Client: What surface of the target does this minibinder cover?

Consultant: A largely hydrophobic helical face, edged with charged side chains, on a cytosolic protein from an Acidobacteriota bacterium. The 80-residue binder lays its first and third helices across it. All structures and binding effects here are computed, not measured.

Client: The target sequence, possibly just one domain, is: MPSKGKRKLAQTEEYLSEQAQKALADRLARAEGHLRSIRQMVIDHRCADDILIQIAAVKAALNQTAAVLIDNEMRACVDTCMGGTADERLDRVTKALAAVLKSS

The starting binder is: MEYREFFKELLRRLLRRFGEEEGQEEKIEELAEEMARGADRVARGEEPEPVEFDFESEDLNRLLQRLFRSFLRAVREKAQ

Predicted complex (target, then binder):
């Protein structure tokens, strides 16, 4: 759930629609469960190739989650661009997108 | 607001964060115009022209393609 202390609530708009928020949270919950399973495979001394396949699957799931976030941000940017409001949203979008890549 | 200004600021800020902004103002303006033309075409129900990003970071290039594609999709949906 988004934090109640975030300044985004001062704009009276939710950052994501309720449907998008729920879908993202569900995707993340599945990834958490998948990671727990991978951790158990390591503990159980499963073959490395089996573990690597599962790691790749979690990476793909997280990439899809990031893609959904990017789609929602671009939709918000299109709405803002057409409405003439720019600087704050653009700053947030570019900061978030750069963070996605800097984790490498 | 015009798409060109949005894309110009988007490009400028992302390039800065990837350390590739220096000396790129003319390229940024050129790309922003290409991207804006694509968005204008999509807003009219036409197909966008492809845009190439050939910066040093492949991660940046892929991100820009993803962003542009997502933006055009949103423009297309709003135009309907």
């Amino acid at each position: 759930m988004p934090s109640k202390g975030k300044r985004k609530l001062a704009q009276t708009e939710e950052y994501l629609s309720e449907q998008a928020q729920k879908a993202l949270a569900d995707r993340l919950a599945r990834a958490e469960g998948h990671l727990r399973s991978i951790r158990q495979m390591v503990i159980d001394h499963r073959c490395a190739d089996d573990i690597l396949i599962q790691i790749a699957a979690v990476k793909a799931a997280l990439n899809q989650t990031a893609a959904v976030l990017i789609d929602n941000e671009m939709r918000a940017c299109v709405d803002t661009c057409m409405g003439g409001t720019a600087d704050e949203r653009l700053d947030r979008v570019t900061k978030a997108l750069a963070a996605v890549l800097k984790s490498s | 607001m015009e798409y060109r200004e949005f894309f110009k600021e988007l490009l400028r800020r992302l390039l800065r964060r990837f350390g590739e902004e220096e000396g790129q103002e003319e390229k940024i303006e050129e790309l922003a115009e290409e991207m804006a033309r694509g968005a204008d075409r999509v807003a009219r129900g036409e197909e966008p022209e492809p845009v190439e990003f050939d910066f040093e970071s492949e991660d940046l290039n892929r991100l820009l393609q993803r962003l542009f594609r997502s933006f055009l999709r949103a423009v297309r949906e709003k135009a309907q």

In its third helix, Ser70 hydrogen-bonds to target Asp71 and touches Met74, Phe71 meets target Val78, and Glu77 pairs with target Arg75. Does S70Q/F71Y/E77Y strengthen binding?

Consultant: No, predicted binding gets weaker, and no reliable pose emerges. Losing the salt bridge while enlarging two interface side chains may be responsible.

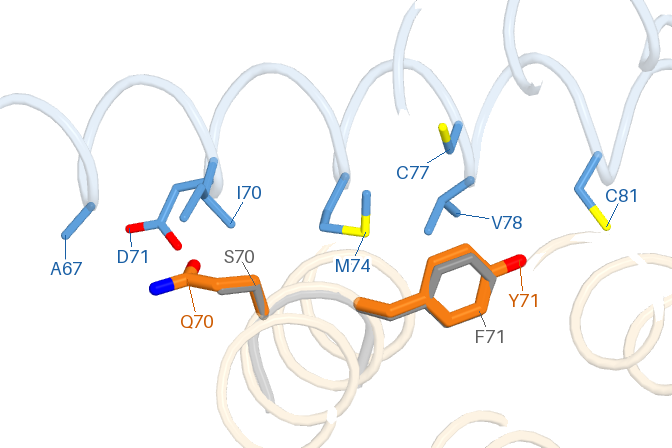
F71Y and S70Q are overlaid on the earlier pose near target Asp71, Met74 and Val78, with old side chains gray, new ones orange and target residues blue. Each close-up shows one of several predicted models, with close polar atoms joined by dashes; the text counts only contacts that most of the models share.

Client: Binder Leu67 touches target Met74 and Leu97, while Glu77 and Lys78 pair with target Arg75 and Asp79. I'm tempted to drop L67I/E77T/K78Y. Would I miss a better binder?

Consultant: No, drop it; predicted binding declines. The pose is uncertain, but removing both charges plausibly spoils the match with the target's charged edge.

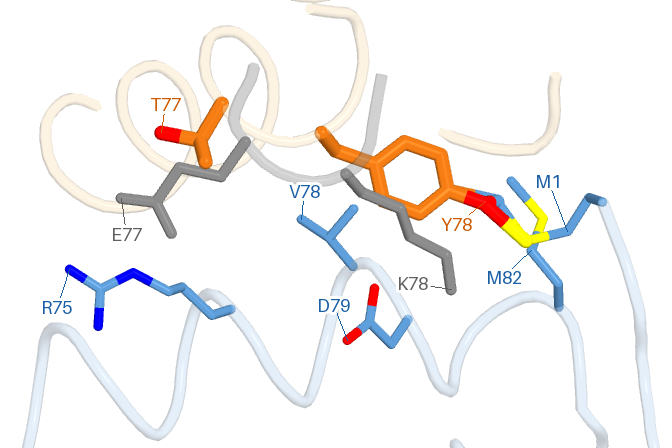
K78Y and E77T are shown near target Arg75, Asp79 and Met82.

Client: Is L67A/F71S likely to be harmful? It shrinks the side chains against target Met74, Leu97 and Val78.

Consultant: No, it is predicted to be neutral. Both small residues only graze the target. Binder Phe6 picks up target Val78 as binder Val75 loses it, which may compensate. The starting design remains the current lead.

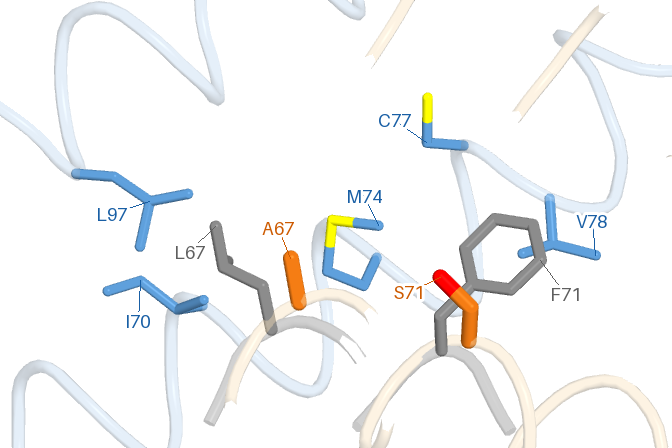
F71S and L67A are shown near target Met74, Val78 and Leu97.

Client: Binder Leu60 has no steady contact, and Glu77 pairs with target Arg75. Does L60F/E77H strengthen binding?

Consultant: No, modelled binding stays about the same, so neither is kept. Phe60 brushes target Leu101, His77 has no lasting partner, and binder Arg13 gains a hydrogen bond to the backbone of target Asp87. The Glu77 salt bridge seems dispensable here.

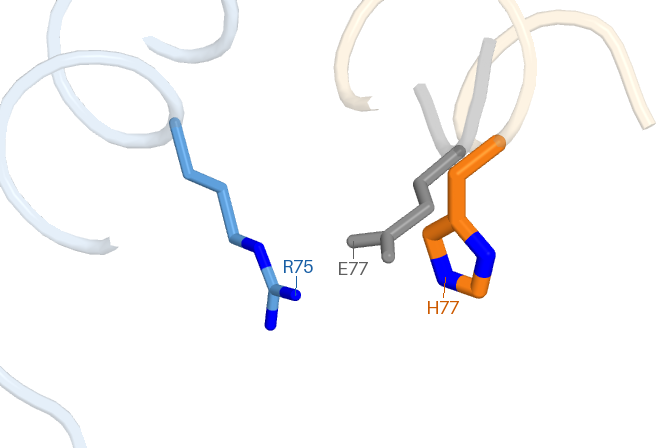
E77H is shown with target Arg75.

Client: In the binder's first helix, Glu9 rests on target Leu90 and Leu14 on target Thr94. Would skipping E9Y/L14I mean missing a better binder?

Consultant: No, skip it; computed binding declines, without a dependable pose. The bulky ring or the beta-branched isoleucine may fit poorly between the helices.

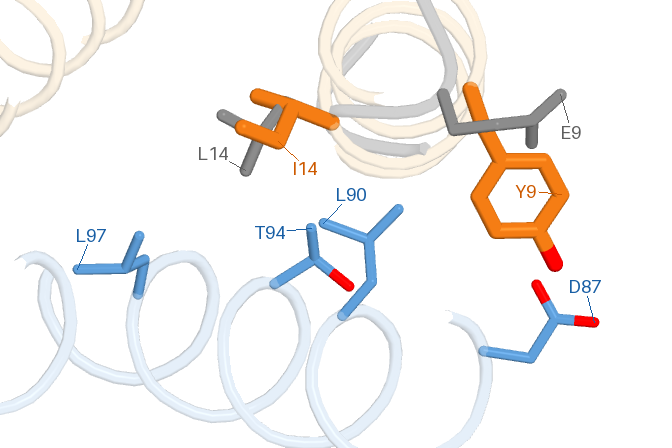
E9Y and L14I are overlaid on the earlier pose near target Leu90 and Thr94.

Client: Binder Arg66 pairs with target Asp71 and hydrogen-bonds to the backbone of target Ala67. Binder Ala74 sits against target Arg75 and Val78. Is R66Y/A74I likely to hurt?

Consultant: Yes, it is predicted to be harmful. The new contacts are unclear, but tyrosine cannot replace the salt bridge, and isoleucine may crowd alanine's spot.

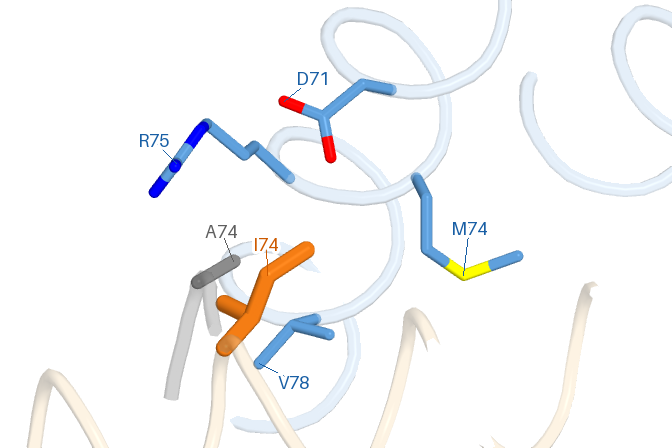
A74I is shown near target Arg75 and Val78.

Client: Binder Tyr3 lies on target Met82, Asp59 grazes target Ser104, and Lys78 pairs with target Asp79. Does Y3V/D59E/K78R strengthen binding?

Consultant: No, expected binding weakens, and the placement is uncertain. Two substitutions preserve charge, so losing the ring against Met82 is a suspect, though nothing isolates it.

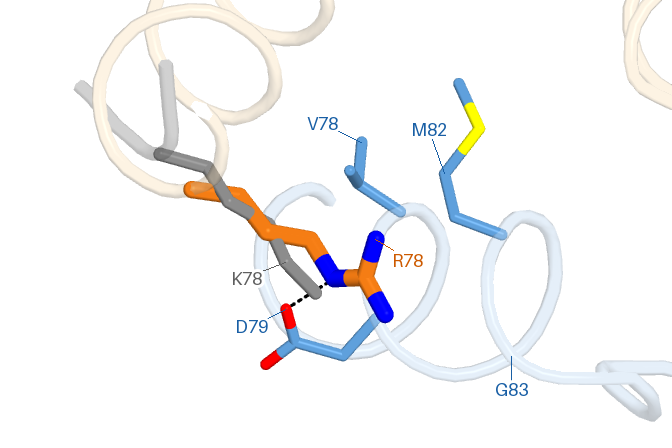
K78R is shown near target Asp79 and Met82.

Client: Y3F/L67A changes the ring on target Met82 and the leucine on target Met74 and Leu97. Would dropping it cost me a better binder?

Consultant: No, drop it; predicted binding falls. With no trustworthy pose, the contacts don't explain why.

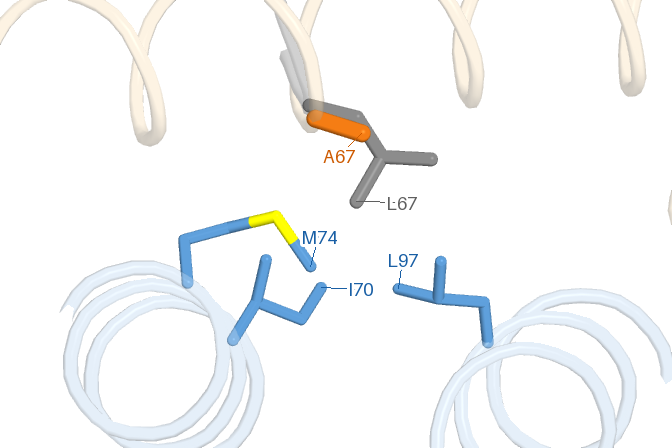
L67A is shown near target Ile70, Met74 and Leu97.

Client: Is Y3I/R66V likely to be harmful? It replaces the binder's partners for target Met82, Ala67 and Asp71.

Consultant: Yes, harm is predicted. No clear pose emerges, but giving up both an aromatic contact and a salt bridge is a plausible cause.

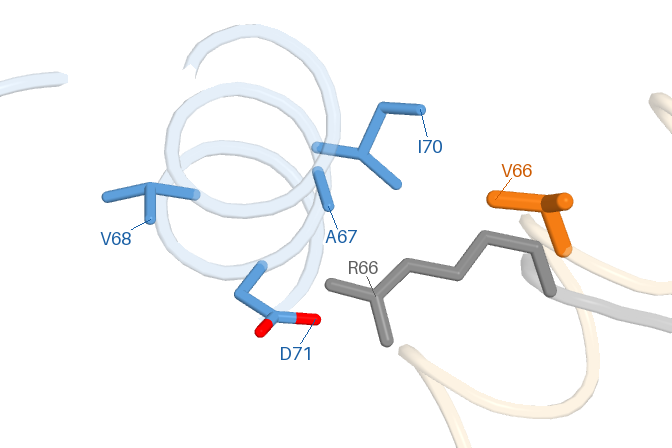
R66V is shown near target Ala67 and Asp71.

Client: Binder Arg13 lies across target Leu90 and Thr94 and pairs with Asp91, while binder Val75 touches target Val78. Does R13Y/V75Y strengthen binding?

Consultant: No, modelled binding gets weaker, with the arrangement unresolved. Arginine offers a greasy stem and a charged tip, which probably suit this patch better than tyrosine. The ring at 75 may also be too large.

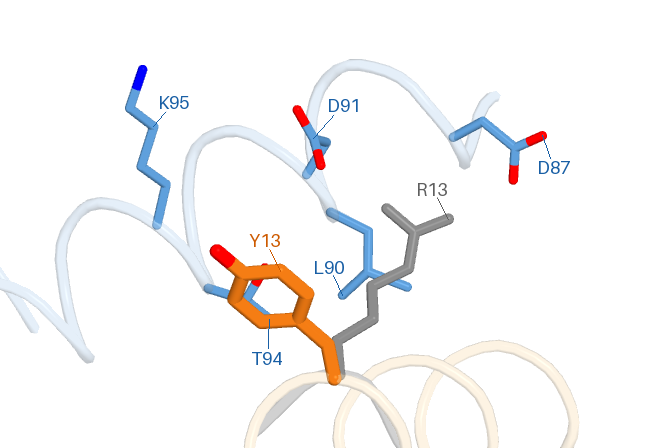
R13Y is overlaid on the earlier pose near target Leu90, Asp91 and Thr94.

Client: Binder Arg17 touches target Lys95 and Ala98, near the like-charged Lys102. Binder Tyr3 and Lys78 meet target Met82 and Asp79. Would I lose a better binder by omitting Y3N/R17Y/K78F?

Consultant: No, omit it; computed binding declines, leaving no reliable pose. Any relief of repulsion may be outweighed by losing the ring at 3 and the salt bridge at 78.

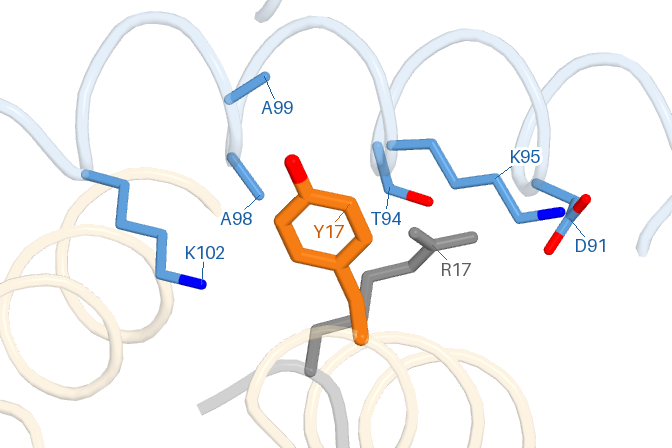
R17Y is shown near target Lys95, Ala98 and Lys102.

Client: Binder Ser57 sits in a loop without steady target contact, and Leu67 touches target Met74 and Leu97. Is S57L/L67A likely to hurt?

Consultant: No, it is predicted to help and becomes the current lead. Ala67 still meets Met74, while binder Leu14 and Leu60 gain target Ala98 and Leu101, respectively. Leu57 makes no steady contact. Since the earlier L67A variants bring no gain, Leu57 may help indirectly, perhaps working with the alanine to reseat the helices.

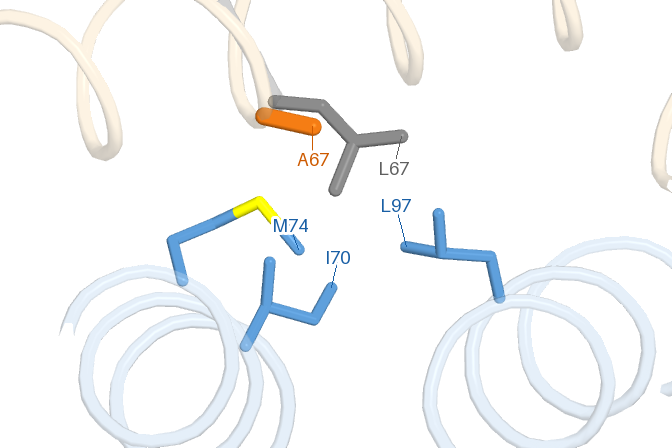
L67A is shown near target Ile70, Met74 and Leu97.

Client: Binder Phe6 nestles against target Cys77, Cys81 and Leu90, and binder Leu10 also meets Leu90. Does F6D/L10F strengthen binding?

Consultant: No, predicted binding is weaker than the current lead's. The pose is uncertain, but burying aspartate in a hydrophobic patch is probably costly, and Phe10 may add crowding.

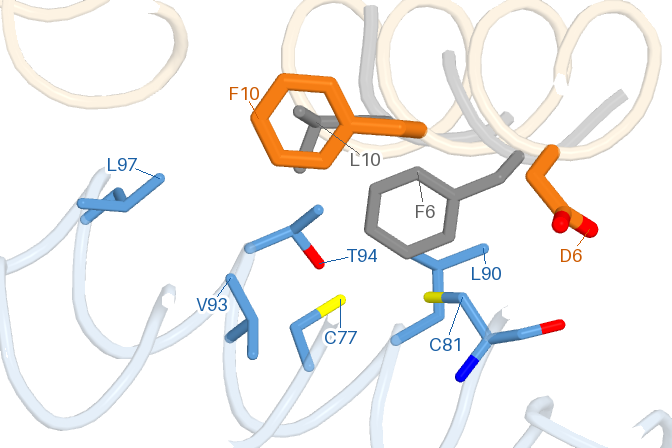
L10F and F6D are shown near target Cys77, Cys81 and Leu90.

Client: Binder Leu14 now touches target Leu97 and Ala98, Ala67 meets target Met74, and Lys78 pairs with target Asp79. Would dropping L14M/A67L/K78Y mean missing a better binder?

Consultant: No, drop it; expected binding falls sharply, with no convincing pose. Changing 14 and 67 may undo the new packing, while tyrosine removes a salt bridge.

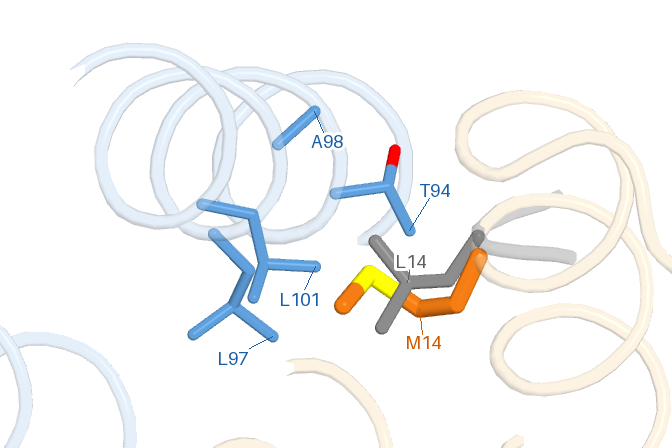
L14M is overlaid on the earlier pose near target Leu97 and Ala98.

Client: Binder Asp59 only brushes target Leu101, and Arg73 pairs with target Asp71. Is D59R/R73V likely to be harmful?

Consultant: No, it is predicted to be beneficial, and both join the current lead. Arg59 lies against target Leu101 and Ser104, hydrogen-bonding to the former's backbone and to the serine. Val73 grazes target Arg75. Binder Phe71 gains target Cys81, while binder Arg66 loses its backbone hydrogen bond. Arginine's reach and charge may suit the end of the target chain, though neither substitution appears alone.

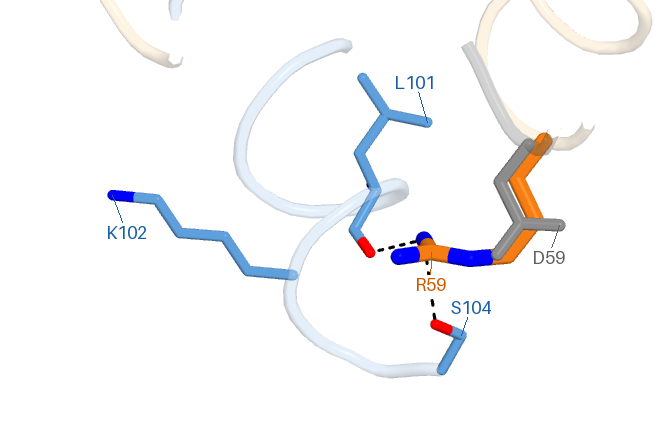
D59R is shown near target Leu101, Lys102 and Ser104.

Client: Binder Met1 shares a backbone hydrogen bond with target Cys81 and touches Ala86. Binder Lys8 has no steady contact, and Phe71 now covers target Met74, Cys77, Val78 and Cys81. Does M1F/K8R/F71S strengthen binding?

Consultant: Yes, modelled binding strengthens, and all three carry forward. Phe1 rests on target Met82, Arg8 has no lasting partner, and Ser71 skims the surface. Binder Phe6 gains target Met74 and Val78, and binder Leu10 also reaches Met74. Binder Tyr3 loses target Cys81, while binder Val75 and Lys78 lose target Val78. Phe6 reaches Val78 in both F71S variants, suggesting that serine makes room for it.

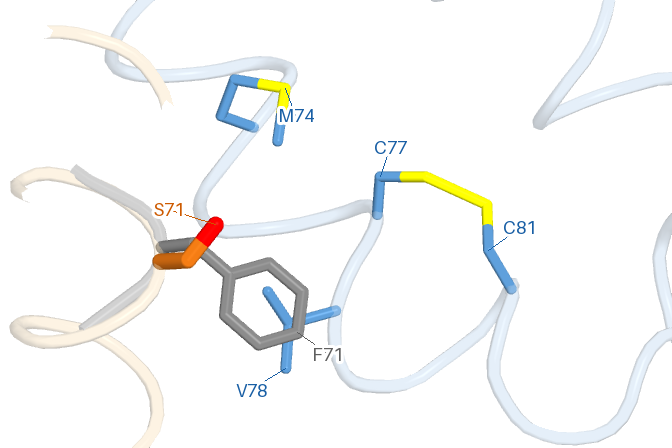
F71S is shown near target Met74, Cys77, Val78 and Cys81.

Client: Binder Tyr3 still touches target Met82, and Glu34, in the binder's second helix, has no steady contact. I'm tempted to drop Y3F/E34R. Would I miss a better binder?

Consultant: Yes, keep it; it is predicted to bind better and becomes the current lead. Phe3 retains Met82, which binder Lys78 now touches too, while Arg34 stays off the interface. Binder Leu10 and Ser70 lose packing against target Met74 and Asp71, and binder Arg17 nears the like-charged target Lys95. These contacts don't clearly explain the gain. Given the predicted decline with Y3F/L67A, context or Arg34 may matter.

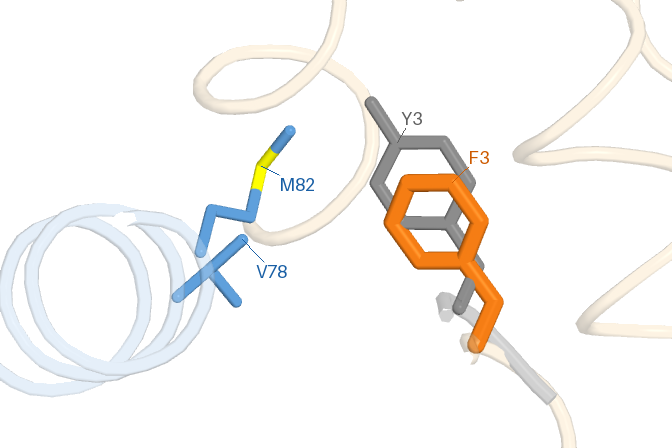
Y3F is shown near target Val78 and Met82.

Client: Binder Phe18 spans target Ala98, Leu101 and Lys102, while Glu56, in a binder loop, has no steady contact. Is F18I/E56D likely to hurt?

Consultant: Yes, predicted binding is far weaker, with no dependable pose. Isoleucine probably cannot cover the same surface as the ring, although the loop substitution may contribute.

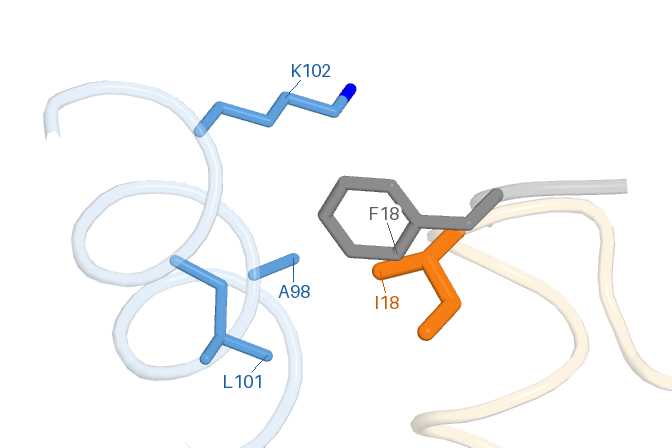
F18I is shown near target Ala98, Leu101 and Lys102.

Client: Which design is best overall?

Consultant: The one combining S57L/L67A, D59R/R73V, M1F/K8R/F71S and Y3F/E34R. It is predicted to bind far better than the start, with a confidently modelled interface. Its sequence is: FEFREFFRELLRRLLRRFGEEEGQEEKIEELAERMARGADRVARGEEPEPVEFDFELERLNRLLQRAFRSSLVAVREKAQ

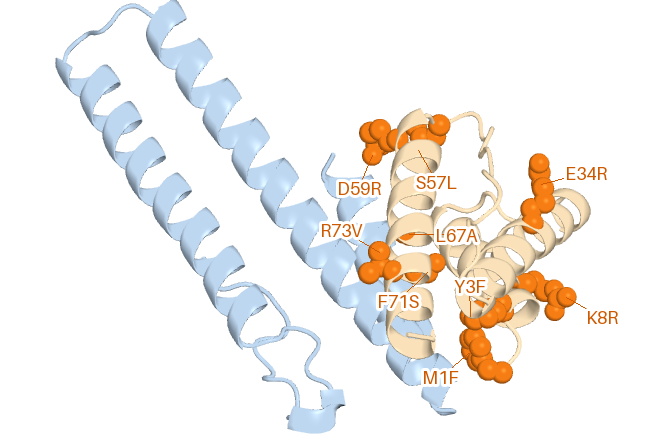
The final complex shows the target in pale blue, the binder in pale orange and side chains differing from the start as orange spheres.

Client: What does this target want from a binder?

Consultant: The predictions favor a hydrophobic center with polar partners around it, though the grouped substitutions make each preference an inference. Aromatic rings at binder positions 1 and 3 cover target Met82, Phe6 fills the patch around target Met74, Val78 and Leu90, and Phe18 covers target Ala98 and Leu101. Binder leucines 10, 14, 60 and 63 complete that surface. Small side chains suit binder positions 70 and 74 and, in the right company, 67 and 71.

At the edges, the predictions favor binder Arg13 and Arg17 facing target Asp87 and Asp91, Arg66 and Ser70 facing target Asp71, Lys78 facing target Asp79, and Arg59 reaching the target's last residues. They argue against swapping those positive charges for hydrophobic or aromatic side chains, putting a charge at binder position 6, removing the rings at 3 or 18, or crowding the middle of the third helix.